Side-chain substitutions in a nanobody directed at ribosomal protein S25

The target was 30S ribosomal protein S25 from the TACK group.

Target sequence: MSEKQKEKIVRSVEVTQEMLNEMKKALKRAKVVTPQSIAESYGIKVSVAKRILRELEKEGVVIYVNGNSKLKIYKGVES

Starting nanobody, numbered sequentially along the chain: QVQLVESGGGSVQAGGSLRLSCAASGNTSSIKAMGWFRQGPGKEREGVASISLISGTAYYTDSVKGRFTISQDNAKNTIYLQMNSLKPEDTAMYFCAGAKIVSFGRLEVDAYDYWGRGTQVTVSS

Co-folded model of the target and the binder:
Amino acid sequence: MSEKQKEKIVRSVEVTQEMLNEMKKALKRAKVVTPQSIAESYGIKVSVAKRILRELEKEGVVIYVNGNSKLKIYKGVES
Amino acid sequence: QVQLVESGGGSVQAGGSLRLSCAASGNTSSIKAMGWFRQGPGKEREGVASISLISGTAYYTDSVKGRFTISQDNAKNTIYLQMNSLKPEDTAMYFCAGAKIVSFGRLEVDAYDYWGRGTQVTVSS
Repeated sequence: MSEKQKEKIVRSVEVTQEMLNEMKKALKRAKVVTPQSIAESYGIKVSVAKRILRELEKEGVVIYVNGNSKLKIYKGVES
Repeated sequence: QVQLVESGGGSVQAGGSLRLSCAASGNTSSIKAMGWFRQGPGKEREGVASISLISGTAYYTDSVKGRFTISQDNAKNTIYLQMNSLKPEDTAMYFCAGAKIVSFGRLEVDAYDYWGRGTQVTVSS
């Protein structure tokens, strides 16, 4: 994730750097990841979870597995 | 409806060890973090250790670092507290706690949603 993108996520949606670091650690080993599951686990909006997952996919932390335009399902790269 | 049940408390001499267990039952999928708190005689309940059930990251209060280890067994919905090098000041009722969202190392009582009934730990000199 770029420096600007990390700062934008943290500032706009109450996602702290601690939360982001925790998410990366947990998600890289997760067998199934969805925006809803992230939103529930970390107490954030689903729209924020979608943005985070898109960025983590770009970074190679998670891999797209299946889905459609409304819902994308990922897994962790080390899963 | 979540139920947390502690076990493993007891009496030991200073320098000894104990291992506490906390088993979660009911709607355990709602629990994202768990921790251990303690309350000594005439003292406020204080956080001891916590663990993210998602990442496995553990956090500790300063007075127990290097002596206590929190761990988890996700297959059994159970966390543990291995307490080594026990001191008389560790004497307290120990409570298991659970949180609906990841607490990020928070050891404040208000960060936790579910509570066990506690198990007594007594360390004699």

All structures and binding effects described here came from computational prediction, and none was measured.

As far as binding the target went, V102W was predicted to be detrimental. In the starting nanobody, Val102 of CDR3 lay against target Tyr42 and shared a backbone-to-backbone hydrogen bond with target Ser41. With tryptophan there, the binder could not be placed reliably. A bond between backbones holds the chains close together, and probably left too little room for an indole ring. The starting sequence remained the working design.

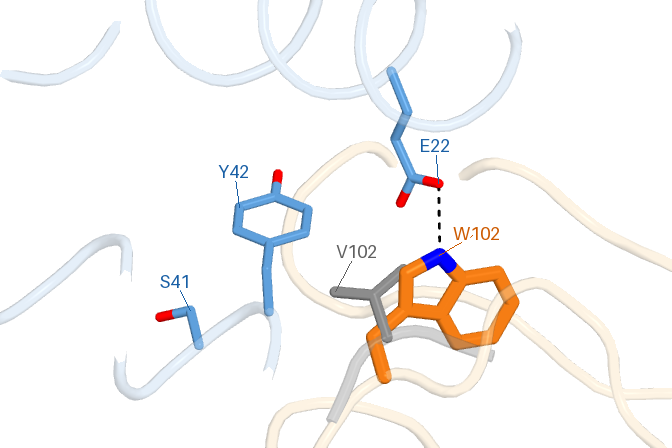
V102W beside target Glu22, Ser41 and Tyr42, with the old side chain in gray, the new one in orange and target residues in blue. Each close-up shows one of several predicted models, with close polar atoms joined by dashes; the text goes by what most predictions agree on, which may be fewer bonds.

The computed effect of T57W on affinity was unfavorable. Thr57 in CDR2 had formed a hydrogen bond with target Lys25, whereas the variant had no well-defined binding mode. Tryptophan is much larger and has no oxygen to accept a bond from lysine, and either difference may have mattered. Threonine was kept.

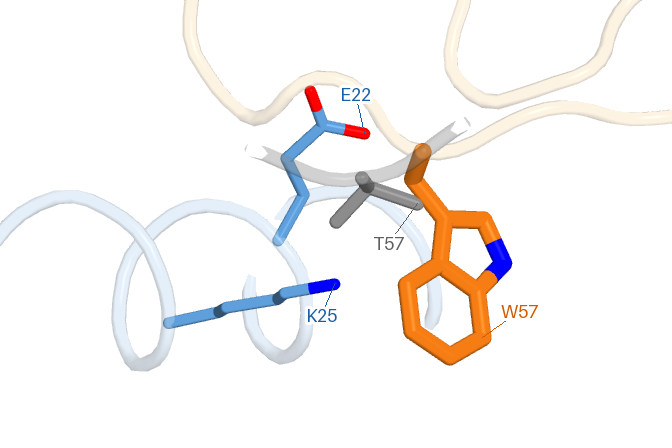
T57W with target Glu22 and Lys25.

Upon S55G, the complex was predicted to form more readily. Ser55 in CDR2 had hydrogen-bonded to target Glu22 and rested against Lys25 and Ala26 on the same helix. Glycine instead bonded to Glu22 and Lys25 through its backbone. Binder Thr57 also gained backbone and side-chain hydrogen bonds to Glu22, and binder Ile101 came against target Gly43. Removing the side chain plausibly let the loop settle around the glutamate's carboxylate. This variant became the working design.

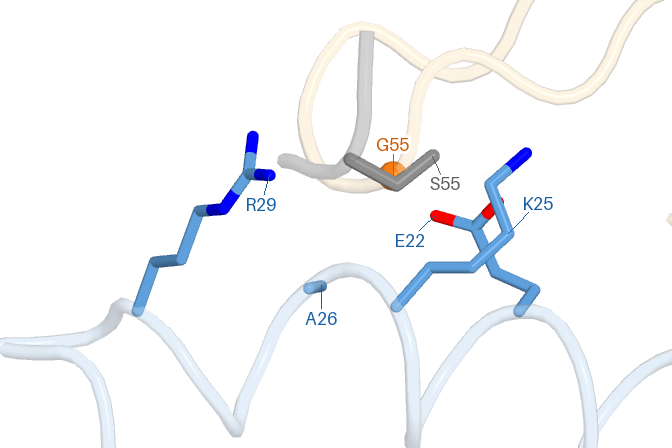
S55G with target Glu22, Lys25, Ala26 and Arg29.

For target binding, T57K was modelled as detrimental, and it was not adopted. Binder Thr57 now hydrogen-bonded to both Glu22 and Lys25 of the target, but the lysine variant yielded no dependable arrangement. Although lysine could in principle pair with the glutamate, its long chain was probably a poor substitute for a hydroxyl held near the backbone, and it would have brought a positive charge close to Lys25.

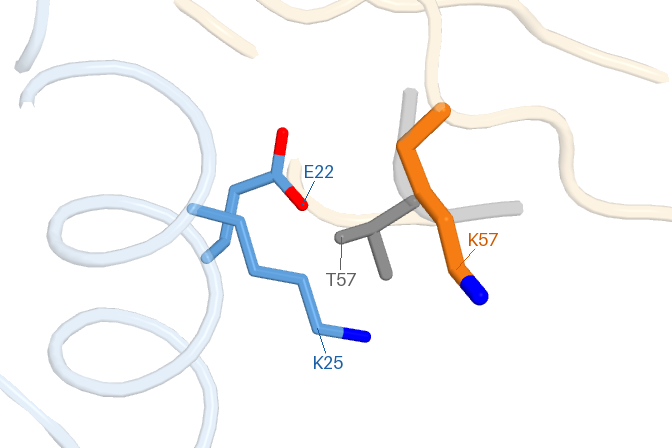
T57K with target Glu22 and Lys25.

The expected effect of G55H on affinity was strongly detrimental. The backbone of binder Gly55 had bonded directly to target Glu22 and Lys25, and with histidine the position of the nanobody became uncertain. Where the loop ran so close to the helix, an imidazole ring was probably too bulky to fit. Glycine stayed.

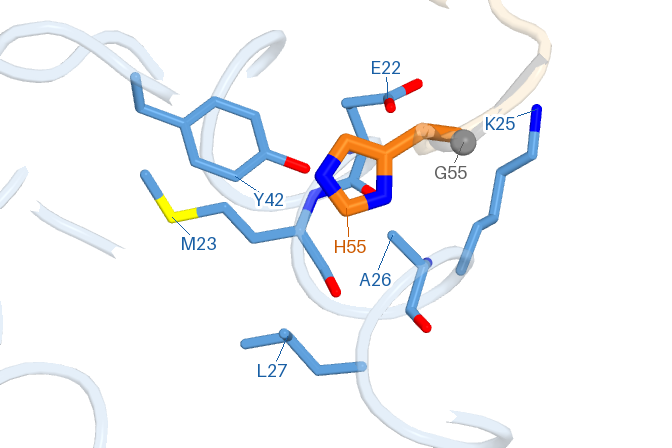
G55H laid onto the earlier design's pose, with target Glu22, Met23, Lys25, Ala26, Leu27 and Tyr42.

With S52G, the modelled complex formed less readily. Ser52 in CDR2 had supplied a hydrogen bond to target Glu22, and no trustworthy structure of the complex emerged without it. Glycine removed the hydroxyl and may also have loosened the loop. The result suggested that this serine helped to hold the carboxylate, and it was retained.

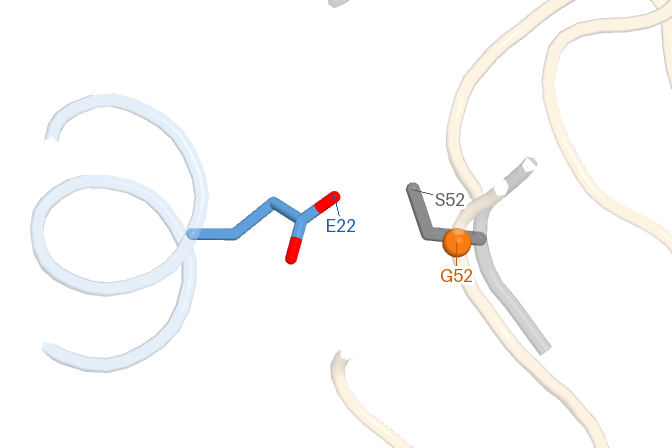
S52G with target Glu22.

In terms of predicted binding, T57N was detrimental. The hydrogen bonds from binder Thr57 to target Glu22 and Lys25 gave way to an interface too uncertain to interpret. Asparagine can both donate and accept hydrogen bonds, but its flat amide reaches farther than threonine's hydroxyl. Polarity alone therefore seemed insufficient at this position, and the working design was unchanged.

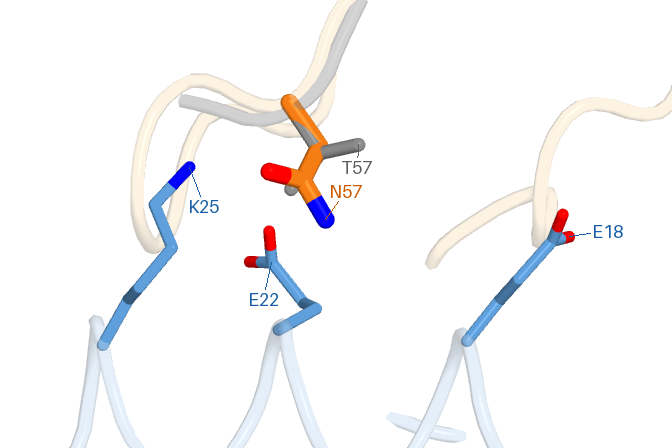
T57N laid onto the earlier design's pose, with target Glu18, Glu22 and Lys25.

The effect of F104R on computed affinity was a large gain. Phe104 in CDR3 had lain against target Met19, Glu22 and Tyr42, while arginine lay against target Thr16 and Met19. Elsewhere, binder Thr57 gained close contact with Glu22 and binder Ile101 with target Ser41, although binder Gly55 lost its bond to target Lys25. A positive charge may have suited the nearby acidic residues, but no salt bridge from Arg104 appeared. Alternatively, a flexible chain may have let both loops seat better than a rigid ring had. The contacts did not fully explain the size of the gain. F104R joined S55G in the working design.

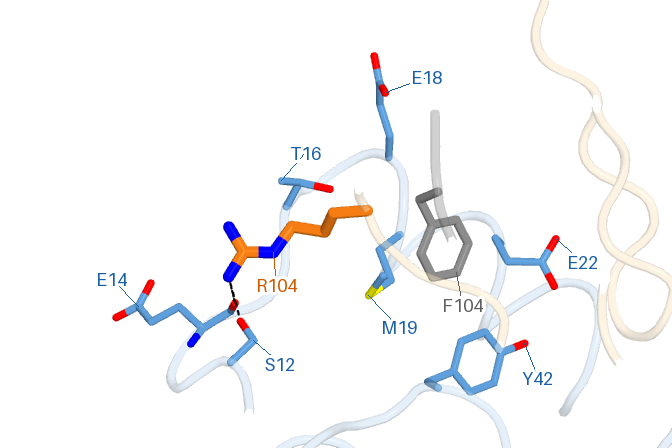
F104R with target Ser12, Glu14, Thr16, Glu18, Met19, Glu22 and Tyr42.

Upon the reversion G55S, the complex was expected to form less readily. In place of glycine's backbone bond, serine made its own hydrogen bond to target Glu22 and touched Glu22, Lys25 and Ala26 along the helix. Binder Thr57, however, lost its hydrogen bonds and close contact with Glu22. In this setting the contacts added at one position apparently did not repay those lost at another, and Gly55 was kept.

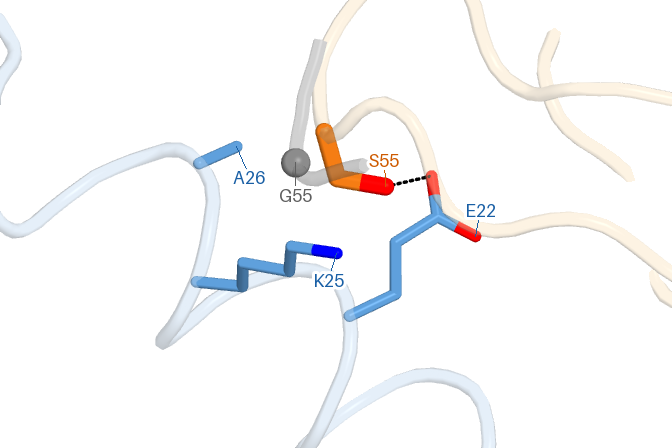
G55S with target Glu22, Lys25 and Ala26.

As far as modelled binding went, T57S was neutral. Serine preserved the backbone and side-chain hydrogen bonds from binder position 57 to target Glu22, as well as the packing against it, but lacked the bond to target Lys25. Set beside the tryptophan, lysine and asparagine variants, this suggested that a short side chain offering a hydroxyl to Glu22 mattered more than threonine's methyl group or the Lys25 bond. The working design kept Thr57.

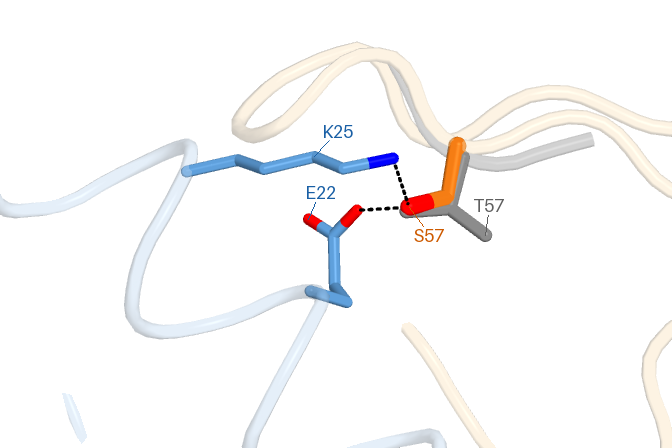
T57S with target Glu22 and Lys25.

No appreciable effect on affinity was predicted for G56H. Gly56 in CDR2 had only grazed target Glu22 and Lys25, and histidine made similarly marginal contact with Glu22. The ring presumably lay outside the interface, where it had little to add or obstruct. The substitution was not carried forward.

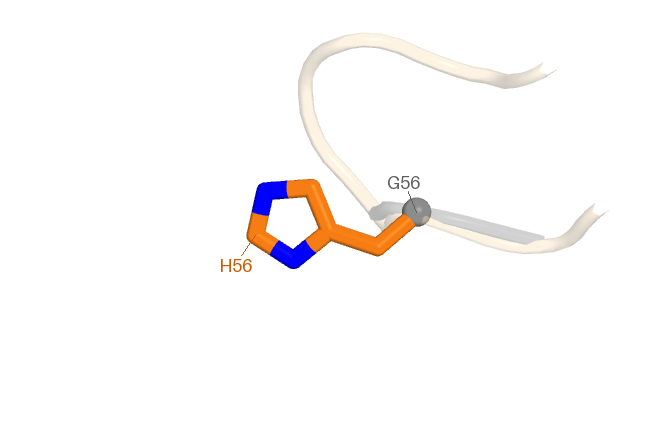
G56H, with no target residue close enough to be drawn.

After I54Y, the computed complex formed far less readily. Ile54 in CDR2 had made nonpolar contact with target Ala26 and Tyr42, which lie on different helices. The tyrosine variant could not be positioned with any certainty. Its long, rigid ring and polar tip probably did not fit a site that accommodated a compact aliphatic group, and the variant was set aside.

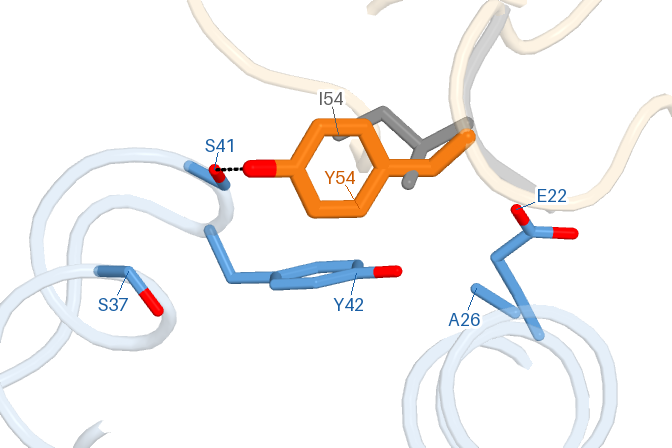
I54Y with target Glu22, Ala26, Ser37, Ser41 and Tyr42.

For binding to the target, G56N was predicted to be strongly detrimental. Binder Gly56 had brushed target Glu22 and Lys25, while asparagine made no persistent contact, and neighboring Thr57 lost its backbone hydrogen bond and packing with Glu22. The harm may thus have been indirect, through the shape of the loop. Because histidine had been tolerated, neither bulk nor a strict need for glycine accounted for it, and the contacts left the difference unexplained. Gly56 remained.

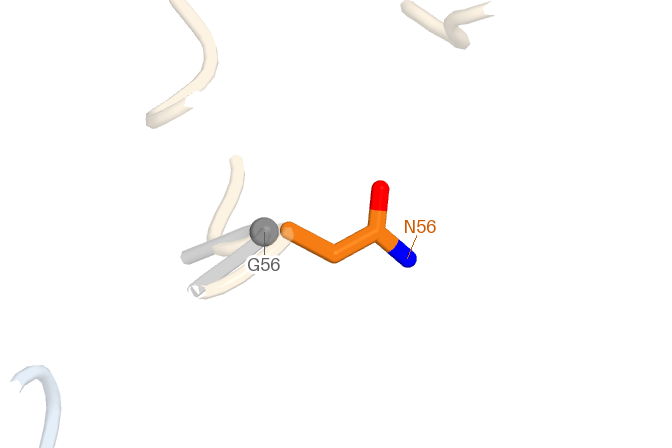
G56N, with no target residue near enough to appear.

The modelled effect of I101T on affinity was detrimental. Ile101 in CDR3 had spanned target Ser41, Tyr42 and Gly43, where a helix gives way to a loop. Threonine still met Ser41 and Gly43 but no longer reached Tyr42. Both side chains branch near the backbone, so the likely cost was threonine's shorter reach and smaller nonpolar surface. Isoleucine was retained.

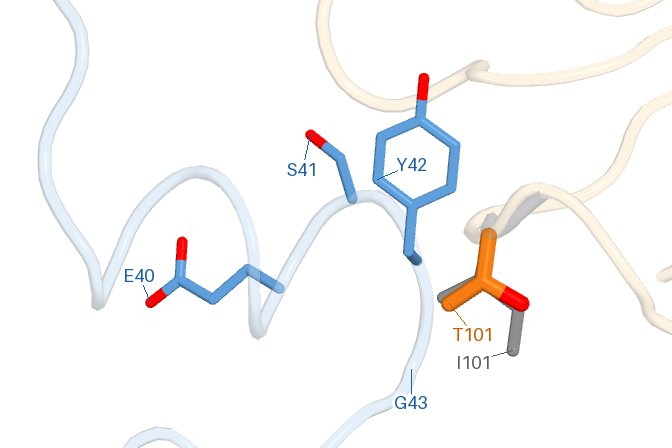
I101T with target Glu40, Ser41, Tyr42 and Gly43.

Upon V102I, the complex was predicted to form much less readily. Binder Val102 still paired its backbone with target Ser41 and leaned on target Tyr42, whereas the isoleucine variant had no reliable bound structure. Isoleucine is only a methylene group larger and is otherwise very similar. Together with V102W, this pointed to a tight limit on size beside the backbone hydrogen bond. Valine stayed.

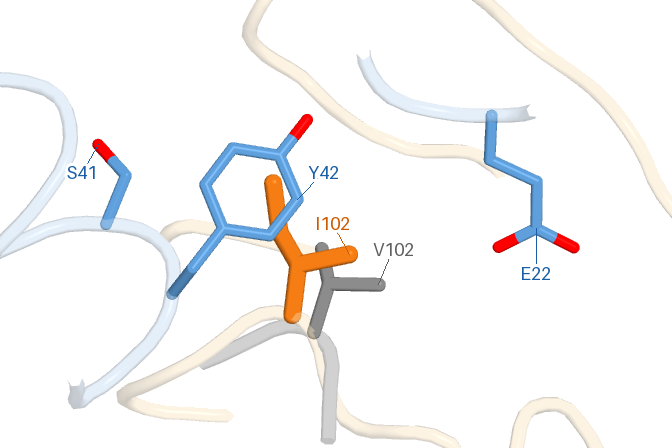
V102I with target Glu22, Ser41 and Tyr42.

As for computed binding, G55R was highly detrimental and was discarded. Glycine had offered its backbone to target Glu22, and with arginine the binder had no clear placement. Any attraction to the glutamate was apparently outweighed by the difficulty of fitting a large side chain against the helix, as with histidine at this position.

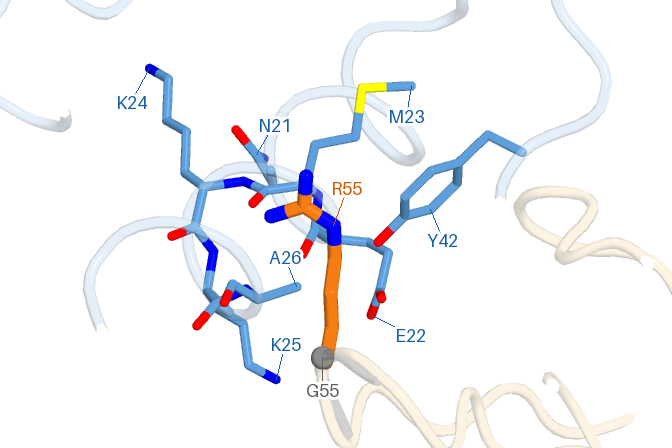
G55R laid onto the earlier design's pose, with target Asn21 through Ala26 and Tyr42.

The predicted effect of I54L on affinity was beneficial. Binder Ile54 had touched target Ala26 and Tyr42, and leucine kept only the Tyr42 contact. Farther away, binder Tyr59 gained packing against target Glu18, while binder Arg104 lost contact with target Met19. Leucine has the same size as isoleucine but branches farther from the backbone, which may have allowed CDR2 to sit better without the bulk of tyrosine. The local contacts alone did not explain the gain. I54L entered the working design.

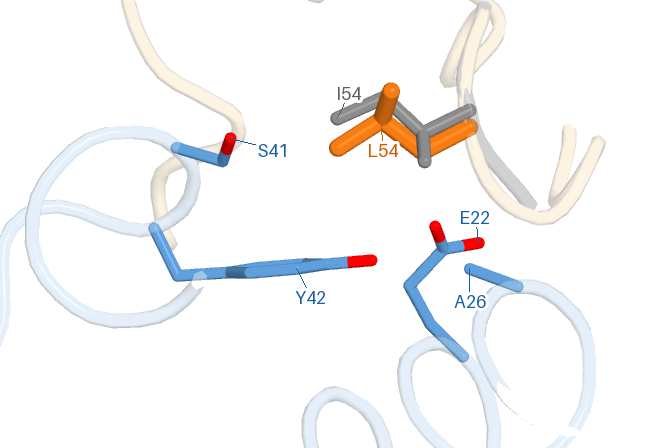
I54L with target Glu22, Ala26, Ser41 and Tyr42.

When G55S was made again, now beside Leu54, the modelled complex formed about as readily as before. Serine replaced glycine's backbone bond with its own hydrogen bond to target Glu22 and rested on target Lys25 and Ala26. Binder Thr57 again lost its hold on Glu22, but this time binder Arg104 regained contact with target Met19. That recovery, or the different neighbor, may have offset the loss, so the cost of serine appeared to depend on context. Gly55 was kept.

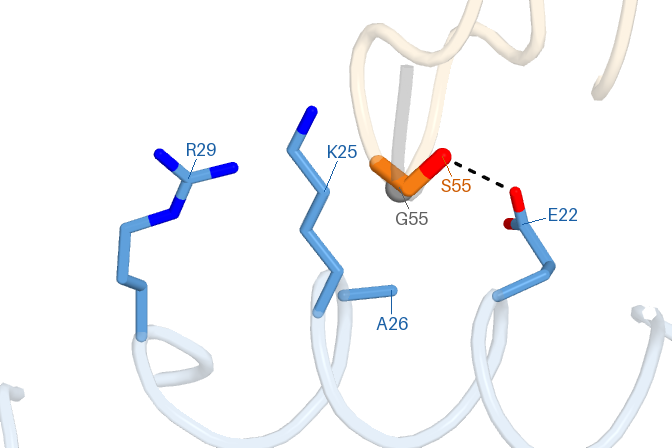
G55S with target Glu22, Lys25, Ala26 and Arg29.

As far as binding the target went, Y59F was expected to be neutral. Tyr59 in CDR2 had both hydrogen-bonded to target Glu18 and lain against it, and phenylalanine preserved only the packing. The hydroxyl apparently added little, perhaps because water can satisfy an exposed carboxylate about as well. Tyrosine remained in the working design.

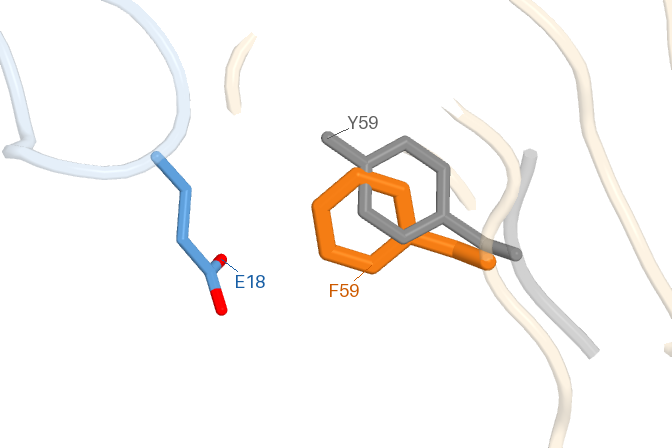
Y59F with target Glu18.

The best design overall was I54L+S55G+F104R. It was predicted to bind far better than the starting nanobody, and its interface was modelled with confidence.

Final sequence: QVQLVESGGGSVQAGGSLRLSCAASGNTSSIKAMGWFRQGPGKEREGVASISLLGGTAYYTDSVKGRFTISQDNAKNTIYLQMNSLKPEDTAMYFCAGAKIVSRGRLEVDAYDYWGRGTQVTVSS

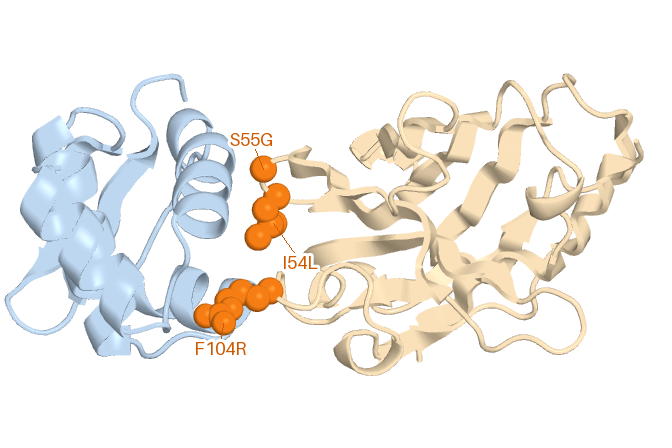
The whole final complex, with the target in pale blue, the binder in pale orange and the side chains that differ from the start as orange spheres.

Taken together, the predictions favored a binder that surrounded target Glu22 with short hydroxyl-bearing side chains and backbone groups. In CDR2 this meant serine at 52, threonine or serine at 57, and glycine at 55, where serine did comparably only in the design carrying Leu54. Target Glu18 provided a neighboring site, met by an aromatic ring at binder position 59, with or without its hydroxyl. It also formed a salt bridge with binder Arg106, a position that was never varied.

Around target Ser41, Tyr42 and Gly43, the predictions favored aliphatic side chains of closely matched size: leucine at binder position 54, isoleucine at 101, and valine at 102 with its backbone bonded to Ser41. Binder Lys32 also touched Ser41 but was not tested. At binder position 104, arginine was strongly preferred to phenylalanine, although it was not among the main contacts of the final interface and the reason remained uncertain.

The changes to avoid, on these predictions, were large side chains at binder position 55, tyrosine at 54, even modest enlargement at 102, loss of the hydroxyl at 52 or 57, threonine at 101 and asparagine at 56. The modelled surface seemed to reward a close fit of the binder's loops more than added side-chain bulk.